User: The target is an HTH araC/xylS-type domain-containing protein from Gammaproteobacteria.

Target sequence: MNQYDTILALLGWIESNLTKRLTIERVSDKSGYTKFHLQRMFKSVTGRSICAYIRGRQLSMAAMELRMTKRPIIDIAAAWHFDSQQSFTRAFKKQFGYTPARYRKSDDWELEGMEIPLYLVSVDVAACISK

Starting minibinder: MSIKDFLKIHNELKNEKNPQLAASVLLNALQLLQHKKMSKKDKKKILKKYKKLLKKILKNNPKLLKAYEKAFKEIEKEI

Backbone model:
């Protein structure tokens, strides 16, 4: 399996496991590559840090929960494995431009900042979009 | 989250100007759904409605529609 196919399969696995604590160790074990080689290969193929990508996807899922539920923000932060509500708020605001509380209360659902799953961008979908 | 919560997302996506972003939000909602304690019947009701909405959102983007339908099918296996 070539480098591209390996990363594509890993992206699919990441999507199926977003609710879990996805450390670089766990992702490395799944891929069969060392942490060092995996991080280089992932960035070479995707242009993204693997940890930043996973965090971006998890924050996108948290944004879904903010808009779709009344679940307390601290519980959403914990469900997506942030150490504190403060760290969650900082990361969320960096990605979406709003605090979690403001994002939840906004009349219009602002979708800017949503991370699109890369396996949809880096396969036939990416070719389709780039036209 | 209840069935009503999942149907609420439908209303918020009606006027989204970026079709792939709207389609990805539907996919994200289905990923949440597969992990929820909800009846299989209710999950399939939501999935059926989201499939219809996906076709509306991506009606002018057939290759994109095909890719998202494949992704929906994979989640359906888990529901």
């Amino acid at each position: 399996m070539n480098q591209y196919d390996t990363i594509l399969a890993l992206l699919g696995w990441i999507e199926s496991n977003l609710t879990k604590r996805l450390t670089i160790e766990r992702v490395s074990d799944k891929s069969g590559y060392t942490k060092f080689h995996l991080q280089r290969m992932f960035k070479s193929v995707t242009g993204r840090s693997i940890c930043a990508y996973i965090r971006g996807r998890q924050l996108s899922m948290a944004a879904m929960e903010l808009r779709m539920t009344k679940r307390p923000i601290i519980d959403i932060a914990a469900a997506w494995h942030f150490d504190s509500q403060q760290s969650f708020t900082r990361a969320f605001k960096k990605q979406f431009g709003y605090t979690p509380a403001r994002y939840r209360k906004s009349d219009d659902w602002e979708l800017e900042g949503m991370e699109i799953p890369l396996y949809l961008v880096s396969v036939d979908v990416a070719a389709c979009i780039s036209k | 989250m209840s069935i009503k919560d999942f149907l609420k997302i439908h209303n918020e996506l009606k006027n989204e100007k970026n079709p792939q972003l709207a389609a990805s939000v539907l996919l994200n909602a289905l990923q949440l759904l597969q992990h929820k304690k909800m009846s299989k019947k209710d999950k399939k009701k939501i999935l059926k409605k989201y499939k219809k909405l996906l076709k509306k959102i991506l009606k002018n983007n057939p290759k994109l529609l095909k890719a998202y339908e494949k992704a929906f099918k994979e989640i359906e296996k888990e529901i």

All structures and binding effects here are computed, not measured. Which way does predicted affinity move when the binder's lysine 36 is changed to tyrosine?

Expert: Upward. In the loop after helix 2, Lys36 sits near the target's Arg71, another positive charge. Tyrosine only brushes target Glu65 and Thr69, so the gain probably comes from removing that repulsion, even though binder Gln31 loses its hydrogen bond to the backbone of target Glu15. This candidate becomes the parent, the design that further mutations build on.

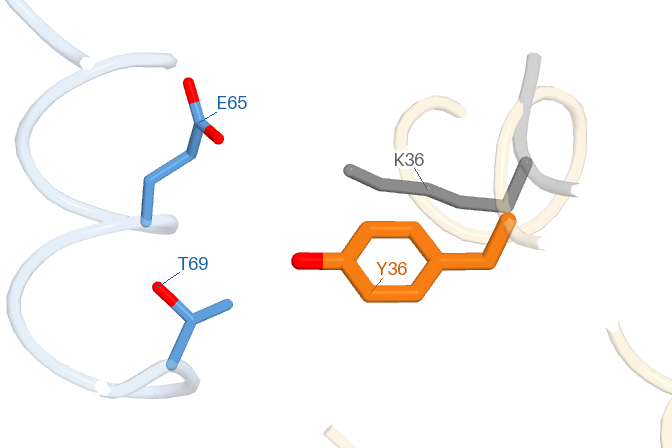
Lysine 36 to tyrosine beside Glu65 and Thr69, with the old side chain gray, the new one orange and target residues blue. The close-ups each come from a single predicted structure, whose polar contacts are dashed; only those that persist from model to model count as bonds in the text.

User: Might leucine 64 to tyrosine be expected to bind more poorly?

Expert: No, predicted binding is similar, and the parent stays. In helix 4, leucine grazes target Val121, whereas tyrosine packs against Val125. Losses elsewhere may offset this: binder Gln20 leaves target Ile116, and Gln31 loses its hydrogen bond to target Arg57.

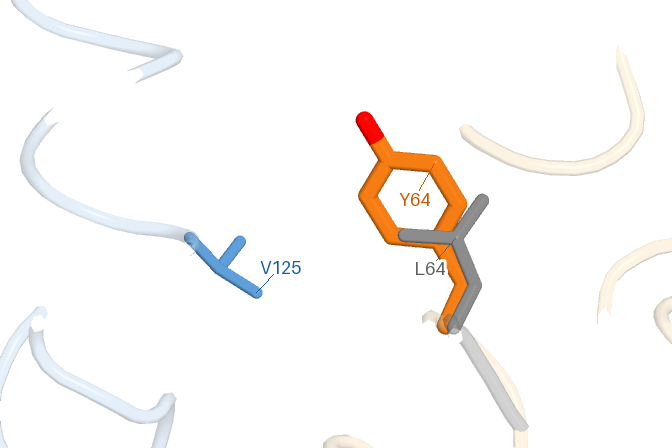
Leucine 64 to tyrosine near target Val125, with the old binder overlaid on the new pose.

User: Summarise the effect of glutamate 16 to alanine with alanine 67 to isoleucine.

Expert: Reduced binding is predicted, so neither is kept. Ile67 in helix 4 improves contact with target Leu120, but the short Ala16, in the loop after helix 1, gives up most of glutamate's packing on target Leu111. Binder Leu32 also loses target Met64. Neither mutation can be blamed alone.

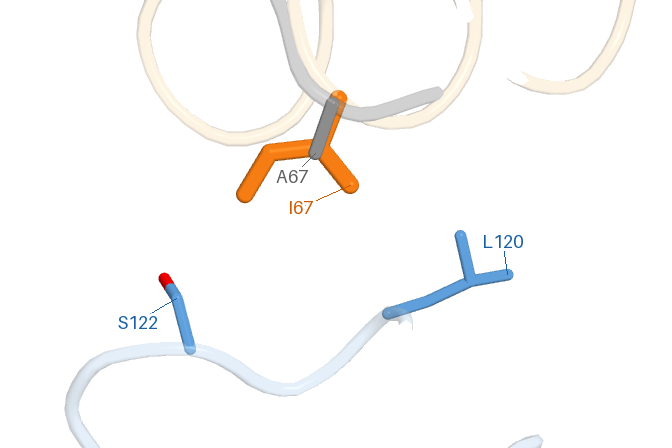
Alanine 67 to isoleucine beside target Leu120 and Ser122.

User: Describe the change in predicted affinity from isoleucine 9 to valine.

Expert: It holds steady, and the parent keeps isoleucine. Valine is one carbon smaller but still rests against target Met68 from helix 1, apparently filling the same hydrophobic role.

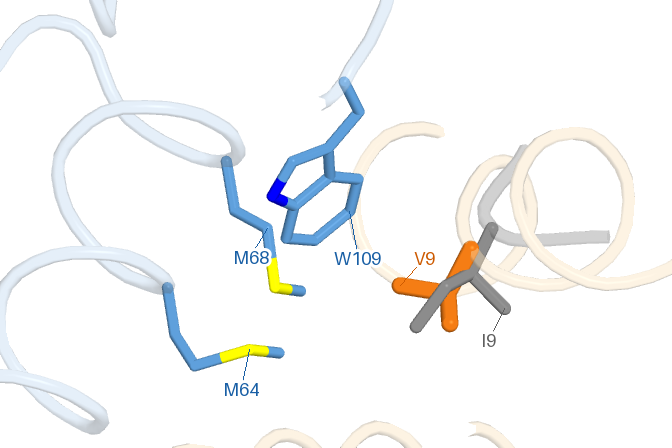
Isoleucine 9 to valine near target Met64, Met68 and Trp109.

User: True or false: with glutamine 31 to methionine and histidine 35 to glutamine, the binder falls behind the parent.

Expert: False; it is predicted to bind better and becomes the parent. In helix 2, position 31 trades hydrogen bonds to target Glu15 and Arg57 for packing on Met61. Position 35 skims target Thr19 either way, and binder Tyr36 settles against target Thr69. Burying nonpolar surface may be worth more than those hydrogen bonds, which compete with water, though neither mutation is isolated.

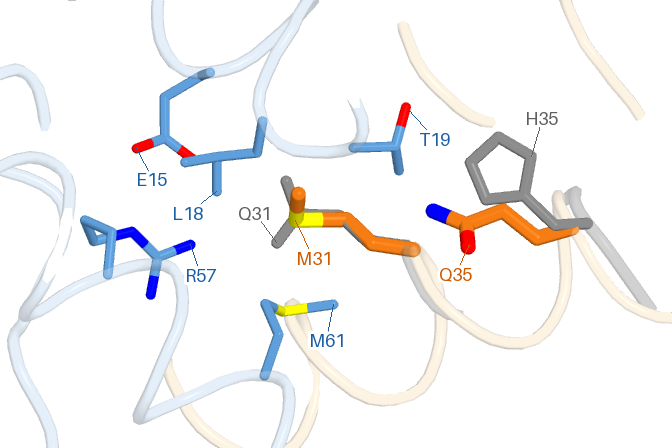
Glutamine 31 to methionine and histidine 35 to glutamine, with target Glu15, Thr19, Arg57 and Met61.

User: Is glutamate 16 to isoleucine likely to hurt the interaction?

Expert: Yes, it likely does, so glutamate stays. Both side chains pack on target Leu111. Binder Leu27 gains target Pro117, but Val25 loses target Leu111 and Tyr36 loses target Thr69. The branched side chain may shift how the binder sits, with no evident reward for being more hydrophobic.

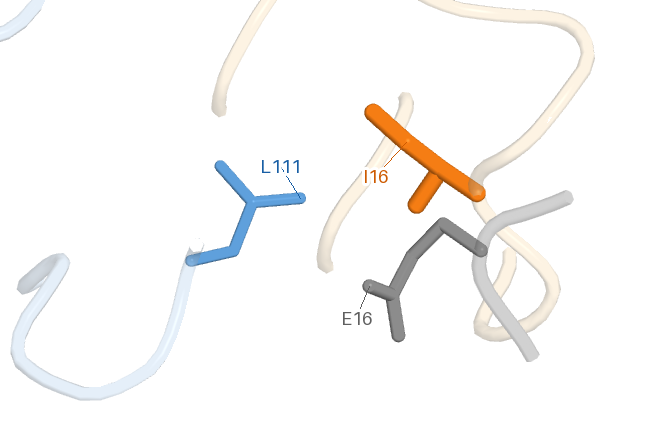
Glutamate 16 to isoleucine beside target Leu111.

User: Which way does affinity move with leucine 13 to methionine and asparagine 28 to aspartate?

Expert: Upward in the predictions, making this the parent. In helix 2, Asp28 turns asparagine's hydrogen bond with target Arg57 into a salt bridge and still packs on Met61 and Met64. In helix 1, the longer Met13 packs against target Leu111, which leucine hardly reaches. Either could explain the gain. Binder Ile9 also picks up target Trp109, while Glu12 loses its packing there and its salt bridge to target Arg67, and Tyr36 slips off target Thr69.

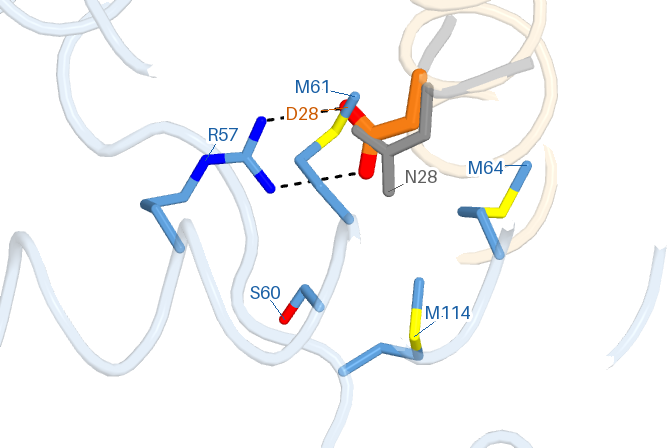
Asparagine 28 to aspartate among target Arg57, Met61 and Met64.

User: Might glutamine 20 to valine with leucine 21 to tryptophan bind more poorly?

Expert: Yes, poorer binding is expected, and the parent stands. At the start of helix 2, Val20 keeps target Ile116 and adds Ile129. Trp21 keeps target Leu111 and exchanges Met114 for Glu112, Ile116 and Ile129. The broader contact does not explain the decline, although tryptophan's bulk might fit awkwardly.

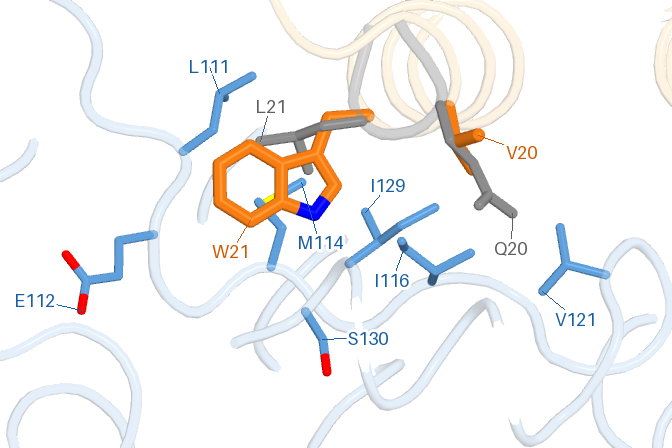
Glutamine 20 to valine and leucine 21 to tryptophan, with target Leu111, Glu112, Ile116 and Ile129.

User: Summarise the effect of glutamate 12 to methionine with tyrosine 36 to leucine.

Expert: Reduced predicted binding, so both are dropped. Met12 in helix 1 packs on target Trp109, which glutamate now only grazes. But the parent's Tyr36 hydrogen-bonds to target Glu65, and leucine, lacking a hydroxyl, finds no stable contact. That is a plausible cost, though not an isolated one. Binder Ala29 also gains target Met64, while Val25 loses target Leu111.

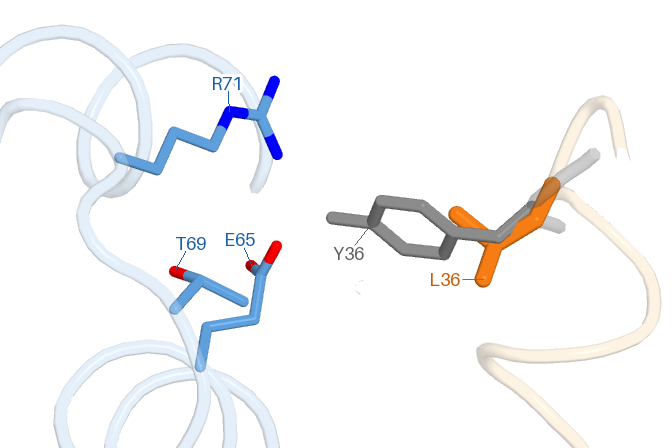
Tyrosine 36 to leucine near target Glu65, Thr69 and Arg71.

User: Describe the change in predicted affinity from tyrosine 68 to arginine.

Expert: It falls sharply, and tyrosine stays. Both residues pack on target Leu120 from helix 4, and the candidate adds contacts from binder Gln20 to target Val121 and from Leu27 to target Leu120. The contacts alone don't account for the drop. A flexible, charged side chain may cover this nonpolar spot less well than an aromatic ring.

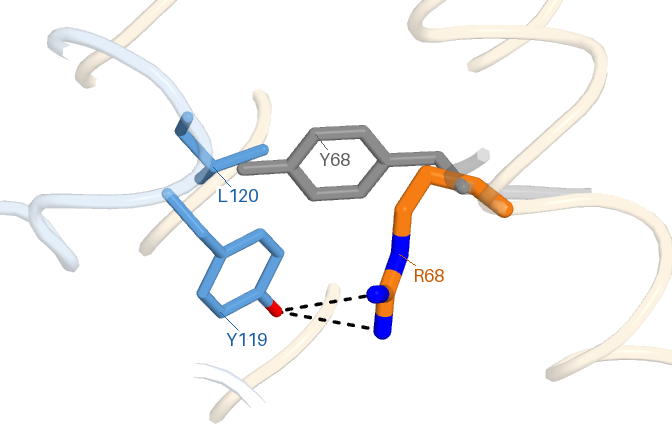
Tyrosine 68 to arginine beside target Tyr119 and Leu120, with the old binder overlaid on the new pose.

User: True or false: with leucine 32 to serine and leucine 64 to glutamate, the binder falls behind the parent.

Expert: True; it is predicted to bind far less well and is discarded. The parent's Leu32, in helix 2, nestles against target Met61, Met64 and Glu65, while Leu64 only brushes target Leu120. The candidate has no reliably modelled binding position, so its contacts are unknown. Losing the hydrophobic bulk at 32 is the likelier cause, but both changes could contribute.

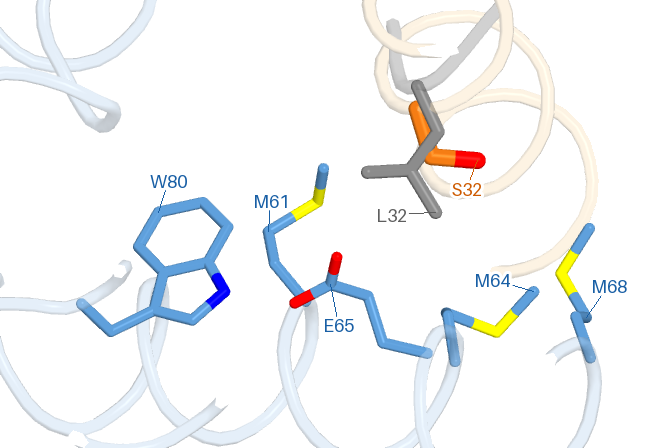
Leucine 32 to serine, with target Met61, Met64, Glu65 and Met68.

User: Is aspartate 5 to asparagine with leucine 32 to alanine likely to hurt?

Expert: Yes, it likely hurts badly, and the parent is unchanged. In helix 1, Asn5 packs on target Met68 and hydrogen-bonds to its backbone, where aspartate barely makes contact. Ala32, however, retains only a light touch on target Met64. Binder Val25 also loses target Met64, and Tyr36 loses its hydrogen bond to target Glu65.

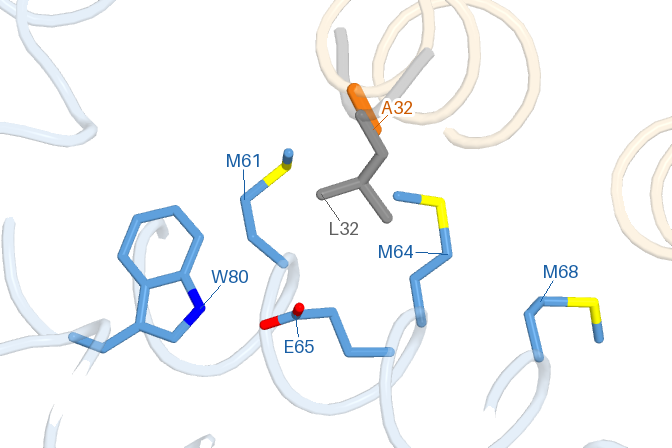
Leucine 32 to alanine in the paired candidate, near target Met61, Met64 and Glu65.

User: Which way does affinity move with leucine 32 to alanine alone?

Expert: Steeply downward in the predictions, so leucine stays. Alanine's methyl group scarcely reaches target Met61 and Met64, and new packing of binder Glu12 on target Trp109 does not compensate. This mutation is enough for a large loss, suggesting that every candidate with a small residue at 32 leaves a hydrophobic patch unfilled.

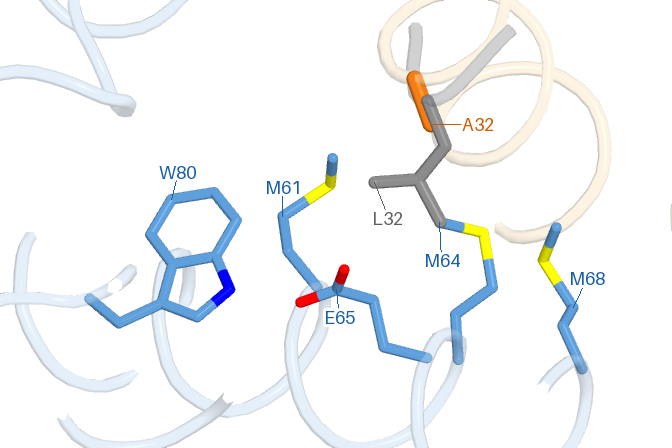
Leucine 32 to alanine alone, near target Met61, Met64 and Glu65.

User: Might isoleucine 9 to valine, on the current parent, bind more poorly?

Expert: No, it should bind better, and it becomes the parent. Both residues pack on target Met68 and Trp109, so the contacts give no clear reason. The same mutation is neutral in the earlier parent, where position 9 packs only on Met68; perhaps the smaller side chain fits better once Trp109 is close.

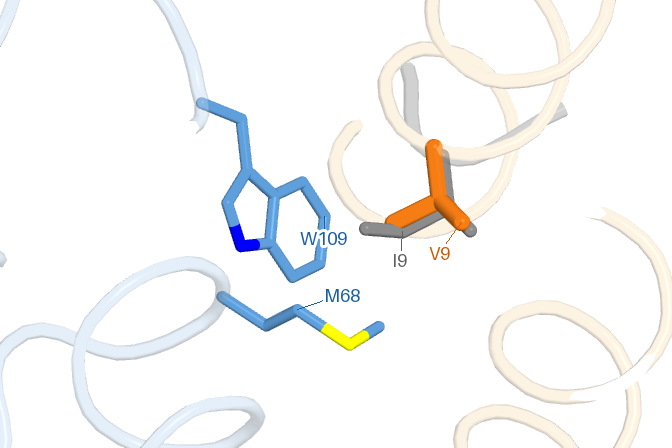
Isoleucine 9 to valine beside target Met68 and Trp109.

User: Summarise the effect of glutamate 12 to glutamine.

Expert: Essentially unaltered predicted binding, so glutamate remains. Either residue just grazes target Trp109. With the salt bridge to target Arg67 already gone, the charge seems to matter little.

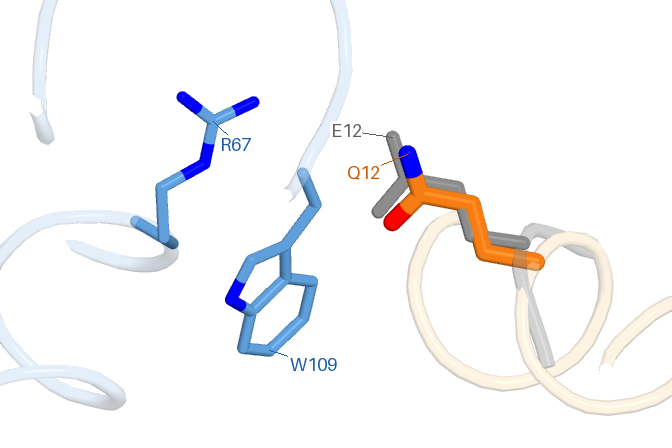
Glutamate 12 to glutamine near target Arg67 and Trp109.

User: Describe the change in predicted affinity from leucine 21 to glutamate with alanine 71 to lysine.

Expert: It falls, and neither is kept. Leu21 packs on target Leu111, whereas glutamate only skims Leu111 and Ile116, perhaps because a charge suits that nonpolar surface poorly. In helix 4, position 71 swaps faint contact with target Tyr119 and Leu120 for faint contact with Ser16. Binder Val25 loses target Trp109, and Tyr36 regains target Thr69. The two mutations' effects cannot be separated.

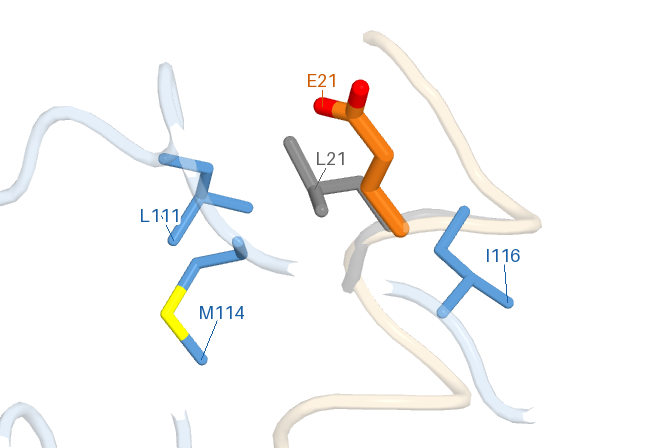
Leucine 21 to glutamate near target Leu111, Met114 and Ile116.

User: True or false: with methionine 1 to tyrosine, the binder falls behind the parent.

Expert: True; predicted binding is far weaker, so methionine stays. At the binder's N-terminus, Met1 lies against target Met68 and Thr69. Tyrosine keeps only Thr69, although binder Asp5 now packs on target Met68. The rigid ring may be unable to follow the surface as methionine does, but that only tentatively explains so large a drop.

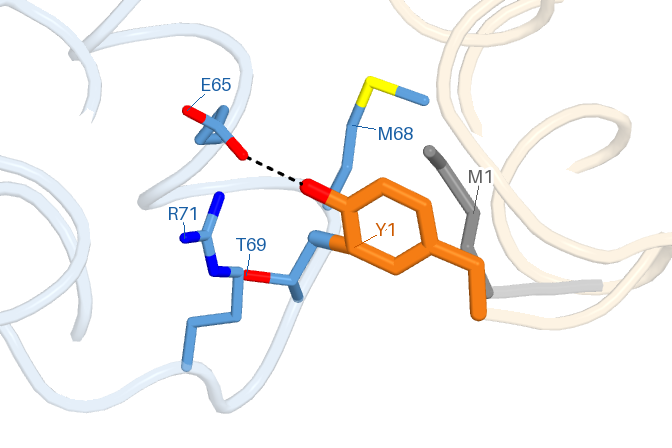
Methionine 1 to tyrosine near target Met68 and Thr69.

User: Which design comes out best, and what does this target want from a binder?

Expert: The best carries isoleucine 9 to valine, leucine 13 to methionine, asparagine 28 to aspartate, glutamine 31 to methionine, histidine 35 to glutamine and lysine 36 to tyrosine. It is predicted to bind far better than the start, with a confidently modelled interface.

Final sequence: MSIKDFLKVHNEMKNEKNPQLAASVLLDALMLLQQYKMSKKDKKKILKKYKKLLKKILKNNPKLLKAYEKAFKEIEKEI

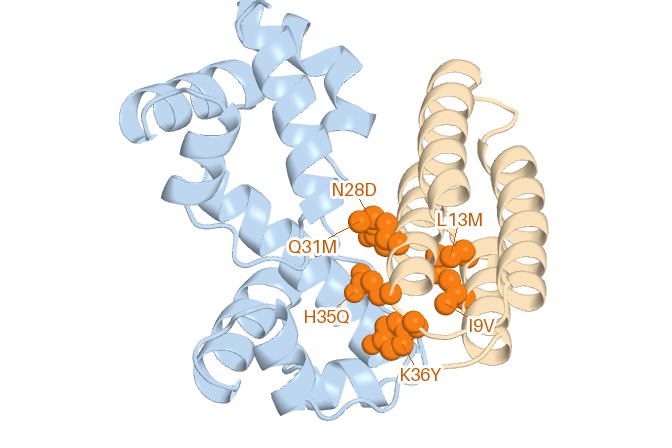
The final complex, with the target pale blue, the binder pale orange and side chains that differ from the start as orange spheres.

The predictions favor hydrophobic coverage of the target's Met61, Met64 and Met68. Binder Leu32 is the clearest anchor, supported by Val25, Ala29 and Met31 in helix 2 and by Met1, Phe6 and Val9 nearer the N-terminus. Medium-sized nonpolar residues at binder positions 9, 13, 21 and 25 suit target Trp109 and Leu111, and Glu16 is preferred to isoleucine beside Leu111. The binder's aromatic Tyr68 covers target Leu120.

Around that core, the favored design has matched polar partners: binder Asp28 forms a salt bridge with target Arg57, and Tyr36 hydrogen-bonds to target Glu65 and Arg71.

The predictions argue against a small residue at binder position 32, lysine at 36, arginine at 68 and tyrosine at 1. Less firmly, since these come only in pairs, they disfavor tryptophan or glutamate at 21 and leucine at 36. Extra contacts alone do not reliably improve predicted binding.